Side-chain choices for a minibinder against an HxlR family regulator

The site on this target, an HxlR family transcriptional regulator from Actinomycetes, is chemically mixed. Small alanines lie among long charged side chains on a helix, next to strands and a loop that carry arginines and tyrosines. A binder has to cover this surface while compensating for the water it strips from those charges.

Target sequence: MTPPAGPAGPDTDAVIALTGRFADRDAWQAEGWCRIEHALELIGTRSAMILMREIYYGGRRFDELARRTGLTEAVAAKRLKQLVADGLLQRRPYQEPGKRTRYEYVLTELGRELFPVLVALLQWGERLGRDGGVELVHAGCGSPLGVVVKCAEGHEVALPDTAARLVMDGNGSGLP

Starting binder, 78 residues: STAGMTEEEKKALYRKILNEIKLWVEGGDDADLFKILIDIGMELDDETDFFEEALNAKNVDELKKLLKKFEKWLEERV

In silico complex, binder last:
């Protein structure tokens, strides 16, 4: 006796749909061409992200950046140099009377483009069981910020409605 | 960074850094020394390992020794 088919439950197994040439996931290796891994090479350490956080909070000078993050001076110096070399920060000279030239650290255009990632980390960090802390709000209305995933046509897109495809115009750089 | 500089531009930079070292020696605070060496190391990163040497220093005496090393390196090239 075959049990009757029941209604489908919530799609708790939903993940991103792989499409096109990417549908055979095992035919493609992500090493060297994954955009997520590339982003993590720039911001994938705690020290990189908390330094960027303090830059967004208005920190500019080495002493305040090291102090506000709690990083040792050696770690802060190494990471700031990396963030400059990666193009997220730039150094800007300043000189107090009678003193040598020193440098501030300020956001580049690329560094400013990280802002939605910062908001996403804060929003998700709230879900990870942390009580209290800094909240980003809209300065105009006071409401907490959050991120929404939208496609280029403006639709809000959830995980079950997401598909992945390769973006490679005539260059198979992702091949094994 | 010295990438793309002419020899004259590099010498002008070296002289500027030497003058800044002299100003620090005359009235600088030891608490600033690591940061000064880091700035010099980043300026000269294409040509030296000074940045990494400053990162590896363990105390003020080692930092002062590095400052003298950096000064000598620059003096030989102006």

Every structure and every effect on binding described here comes from a computational prediction, not a measurement. Each trial makes substitutions in the binder and is compared with the parent sequence, meaning the best design up to that point.

1. I36L with F51E gives a large predicted loss. In the parent sequence, I36 on helix 2 rests against target R100, and F51 on helix 3 lies across target A77, K78 and K81. The variant has no reliable bound arrangement. Glutamate might seem a natural partner for lysines, but their hydrocarbon stems may be better served by a phenyl ring. The effect of I36L cannot be separated here.

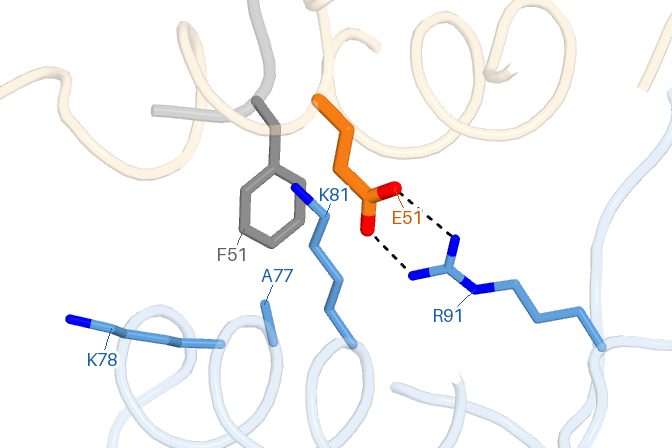
F51E near target A77, K78, K81 and R91, with the old side chain in gray, the new one in orange and target residues in blue. Throughout, dashed lines are the polar contacts of just the one model drawn; only those that persist from model to model count as bonds in the text.

2. F34R with L55S ranks far worse. F34 on helix 2 normally covers target E73 and A77, while L55 on helix 3 meets target A74 and K78. With both replaced, the binder cannot be placed with confidence. Arginine could in principle pair with the target's E73, but the combination probably gives up too much nonpolar surface along this helix.

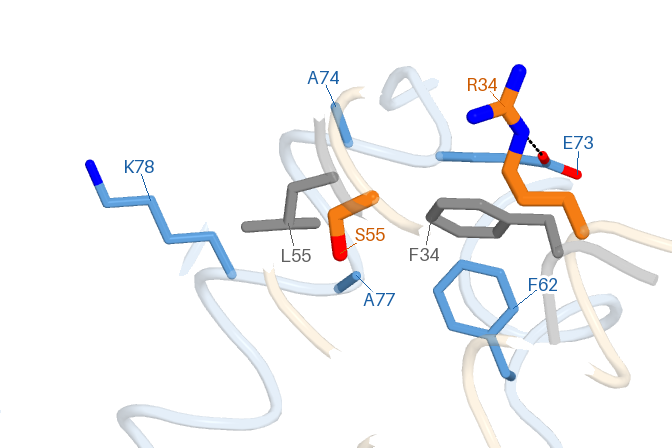
F34R and L55S with target F62, E73, A74, A77 and K78.

3. E20Q with L55Q is predicted to be very harmful. E20, on helix 1, lies against target R100 and hydrogen bonds to target T101. Glutamine there could still hydrogen bond but lacks the negative charge, and at position 55 it puts an amide where leucine meets the target helix. Either might matter, and the variant's position is too uncertain to tell.

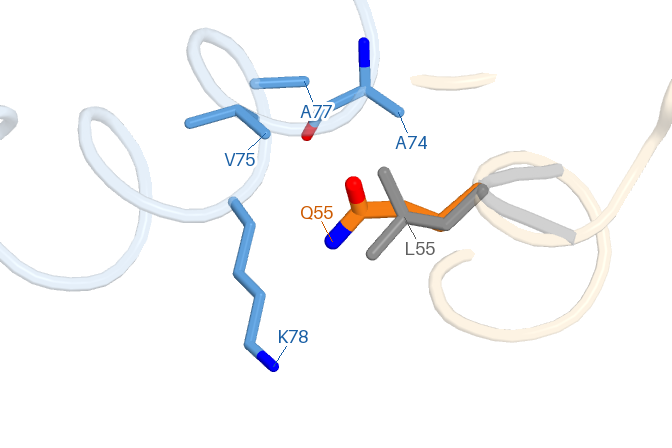
L55Q, overlaid on the parent's pose, beside target A74, V75, A77 and K78.

4. With K16E, predicted binding is reduced. K16 on helix 1 only grazes target T101, and the glutamate finds no consistent partner. Elsewhere, binder L23 comes against target R100, and binder E43 trades its hydrogen bond to target Y103 for a salt bridge with target R91. These mixed shifts do not clearly explain the loss.

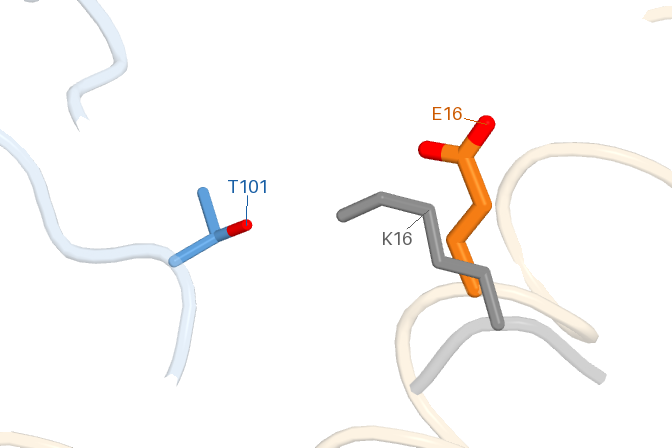
K16E next to target T101.

5. F51Y produces a large predicted loss. The phenylalanine sits on target A77, K78 and K81, whereas the tyrosine variant has no dependable docking geometry. The only chemical difference is a hydroxyl at the ring's tip, which suggests that this spot either lacks room for it or cannot repay the cost of burying a polar group.

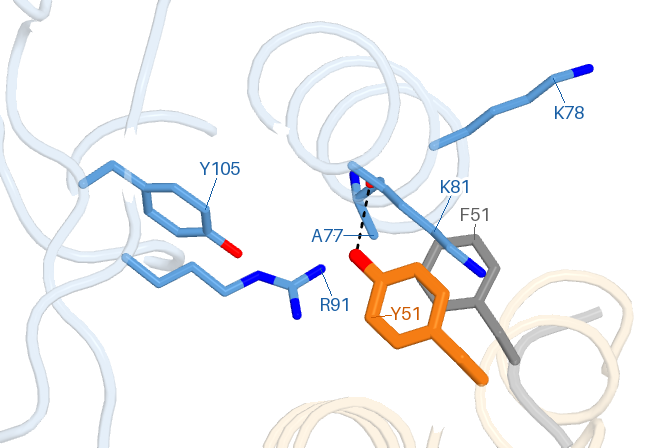
F51Y among target A77, K78, K81, R91 and Y105.

6. E20Y with F34K ranks far below the parent sequence, and no convincing complex emerges. Tyrosine puts a bulky neutral ring where an acid meets target R100 and T101. Lysine replaces the flat face over target E73 and A77 with a flexible charged chain. Both are plausible liabilities, but their shares are unknown.

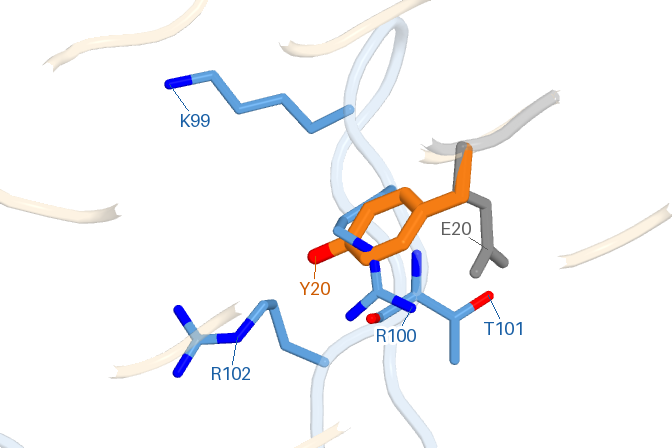
E20Y, superimposed on the parent's pose, with target K99, R100, T101 and R102.

7. D39E with M42Y, both on helix 2, is predicted to be harmful. D39 forms salt bridges with target R91 and R100 and touches target Y103. Glutamate keeps the R91 and Y103 contacts but loses the bridge to R100. Y42 lies on target K81 and R91 as methionine does, and binder F34 gains contact with target A74. The lost bridge is the likeliest cause, as an extra methylene can misplace a carboxylate, though the tyrosine may contribute.

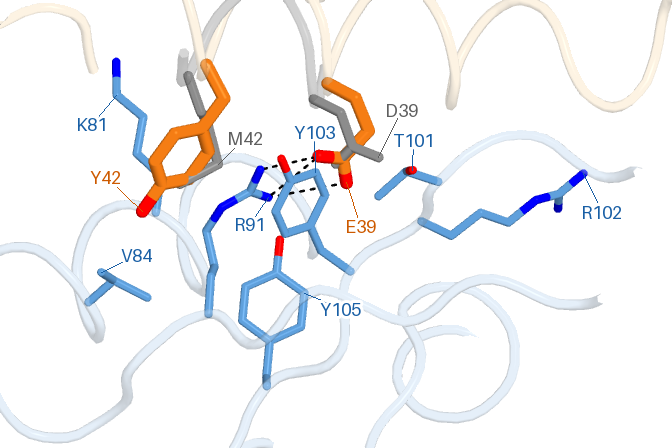
D39E and M42Y with target K81, V84, R91, Y103 and Y105.

8. For E20D with F34N, predicted binding is sharply reduced. Aspartate shortens the acid that faces target R100 and T101, while asparagine leaves a small amide in place of the ring on target E73 and A77. The binder's placement becomes uncertain. Losing the ring is the more drastic chemical change, although this pair alone cannot establish it as the cause.

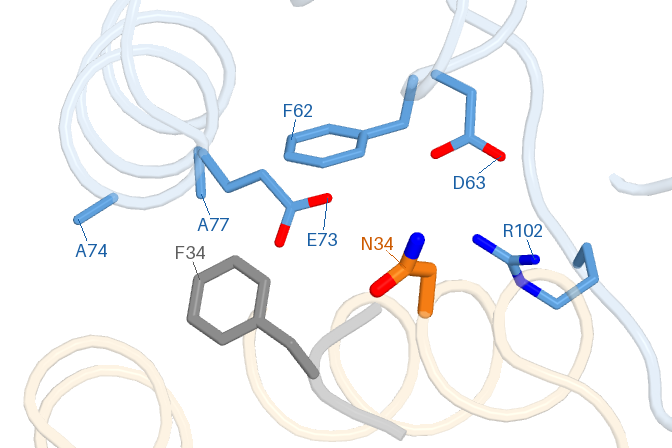
F34N, laid onto the parent's pose, near target F62, D63, E73, A74 and A77.

9. F34R with I38L brings a large predicted loss, with no trustworthy pose to inspect. F34 and I38 sit a turn apart on helix 2, and both touch target A77. An alanine methyl offers a guanidinium group no polar partner, so arginine is probably a poor match. Leucine stays hydrophobic but branches differently, and its own effect is unresolved.

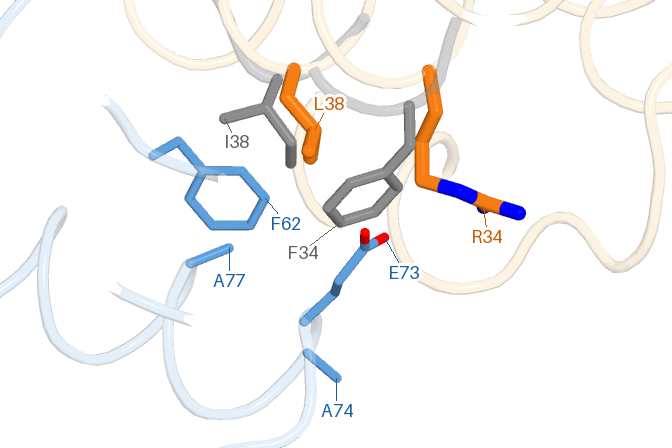
F34R and I38L facing target F62, E73, A74 and A77.

10. I36F brings a large predicted gain and is carried into the parent sequence. Like the isoleucine, F36 rests on target R100, and an aromatic ring may give the arginine a broader surface to lie on. The new contacts appear on helix 1: binder K16 hydrogen bonds to target T101, and binder E20 now presses against T101 and hydrogen bonds to its backbone. The substitution appears to seat the target loop better as a whole.

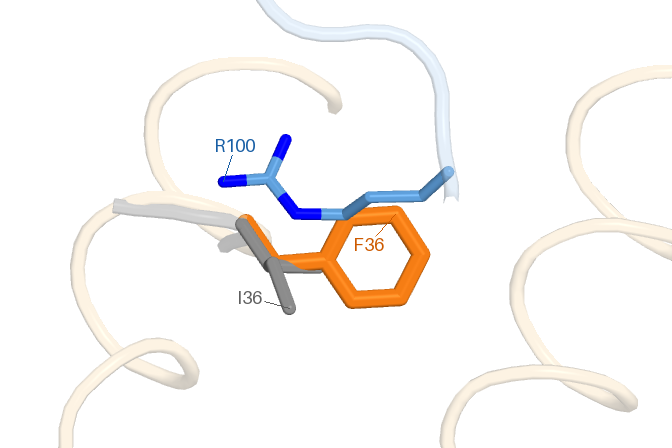
I36F beside target R100.

11. D45Y ranks far worse than the new parent sequence. D45, in the loop after helix 2, lies against target K81 and forms a salt bridge with it. The tyrosine variant cannot be docked reliably. A ring could lie along a lysine but cannot balance its charge, so the missing ion pair is a reasonable explanation, as is the added bulk.

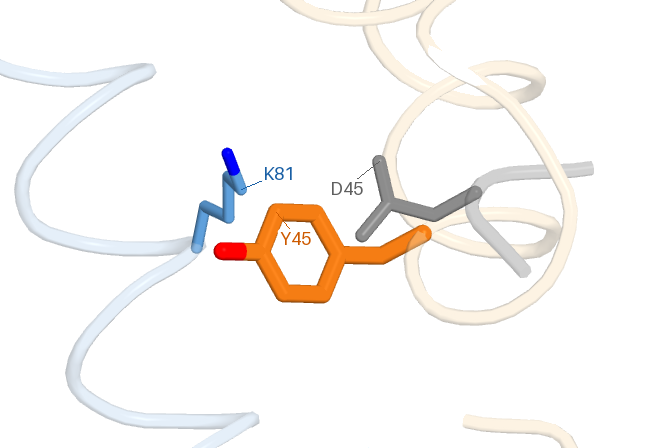
D45Y beside target K81.

12. E20Y with F36D is predicted to be strongly harmful. Both parent residues contact target R100, and E20 also hydrogen bonds with target T101, including its backbone. No well-defined complex remains. Aspartate at position 36 offers the arginine an opposite charge, but that apparently cannot make up for removing both the nonpolar surface there and the acid at position 20.

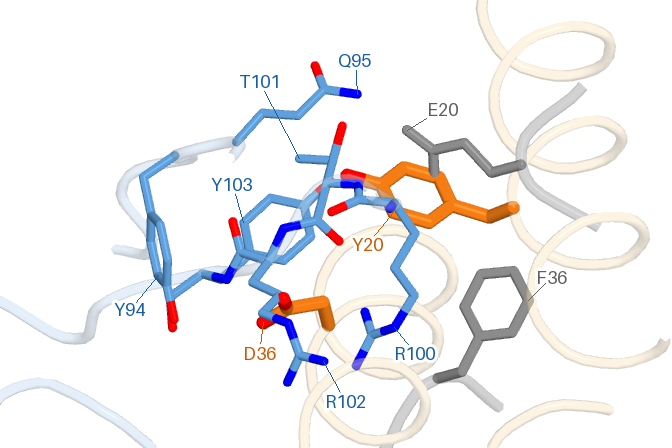
E20Y and F36D, overlaid on the parent's pose, with target Q95, R100, T101 and R102.

13. With D39N, predicted binding is greatly reduced. The parent's aspartate bridges target R91 and R100 next to target Y103, while the variant settles into no credible pose. Asparagine is nearly the same size and shape, so this is a fairly clean indication that the position depends on negative charge.

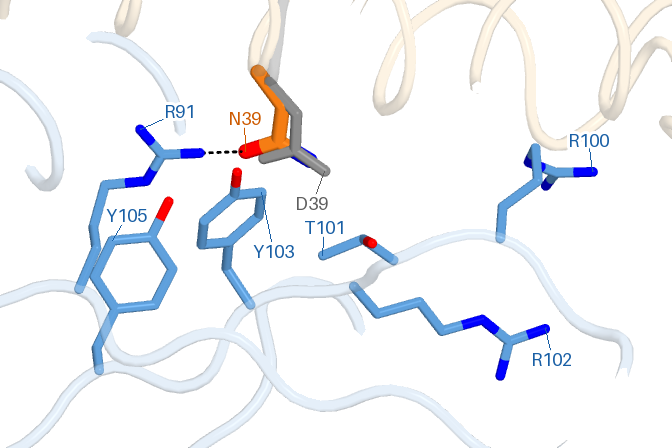
D39N among target R91, R100, R102, Y103 and Y105.

14. F34E leads to a large predicted loss and leaves the binding mode undefined. It removes the ring from target E73 and A77 and would put a carboxylate near that of E73. Repulsion may contribute, but variants with positive or neutral polar residues here also fare badly, albeit alongside other substitutions. Lost hydrophobic packing is the explanation that fits them all.

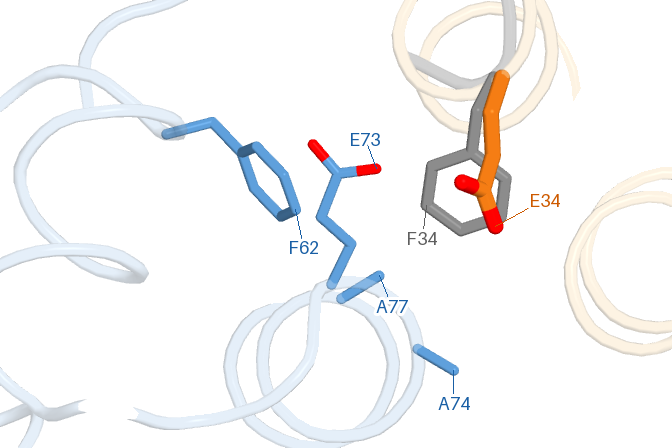
F34E, superimposed on the parent's pose, with target F62, E73, A74 and A77.

15. D32Q with E43L ranks far worse. These acids lie toward opposite ends of helix 2: D32 pairs with target R100 and R102, and E43 pairs with target R91 while touching and hydrogen bonding to target Y103. Neither replacement can form a salt bridge, which probably explains why the variant lacks a reliable placement. The cost of each substitution alone is unknown.

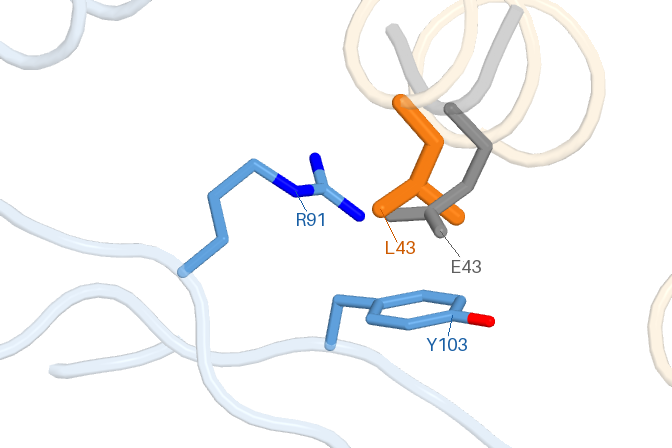
E43L next to target R91 and Y103.

16. For E20D with F36L, predicted binding is improved, and both substitutions are kept. D20 preserves the glutamate's contacts with target R100 and T101, including the backbone hydrogen bond, and L36 still rests on R100. Binder L23 gains contact with target K99 and R100. The smaller side chains may let the target loop approach helix 1, though neither can be credited alone. Their success together also points toward F51E and F34N as the main liabilities in trials 1 and 8, although the parent sequence differs.

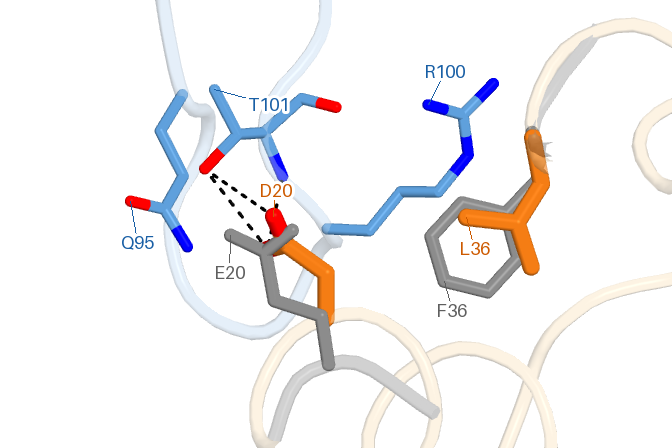
E20D and F36L with target Q95, R100 and T101.

The best design overall is the one from trial 16. It differs from the start by E20D and I36L, ranks far better, and has a confidently predicted interface.

Final binder sequence: STAGMTEEEKKALYRKILNDIKLWVEGGDDADLFKLLIDIGMELDDETDFFEEALNAKNVDELKKLLKKFEKWLEERV

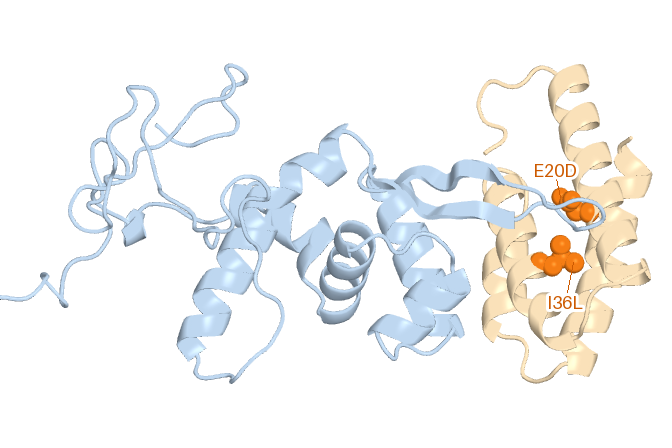
The whole final complex, with the target in pale blue, the binder in pale orange and the side chains that differ from the start as orange spheres.

The predictions favor a binder that brings acids to this target's basic residues. Binder D39 spans target R91 and R100, flanked by binder D32 and E43, while binder D45 pairs with target K81. Along the target helix that carries A74 and A77, they favor hydrophobic cover from binder F34, I38, F51 and L55, with the clearest evidence for the phenylalanines. Binder M42 extends that cover to target K81 and R91.

At the target loop around R100 and T101, the preferred arrangement is an acid at binder position 20 and a hydrophobic residue at 36. Aspartate with leucine ranks best among the combinations tried, supported by binder L23 and by K16, which hydrogen bonds to target Y103 in the final model. The predictions argue against polar or charged residues at 34, even an added hydroxyl at 51, reversing the charge at 16, and neutralizing the interface acids. Polar residues at 55 and a longer acid at 39 also look unfavorable, though that evidence comes only from paired substitutions.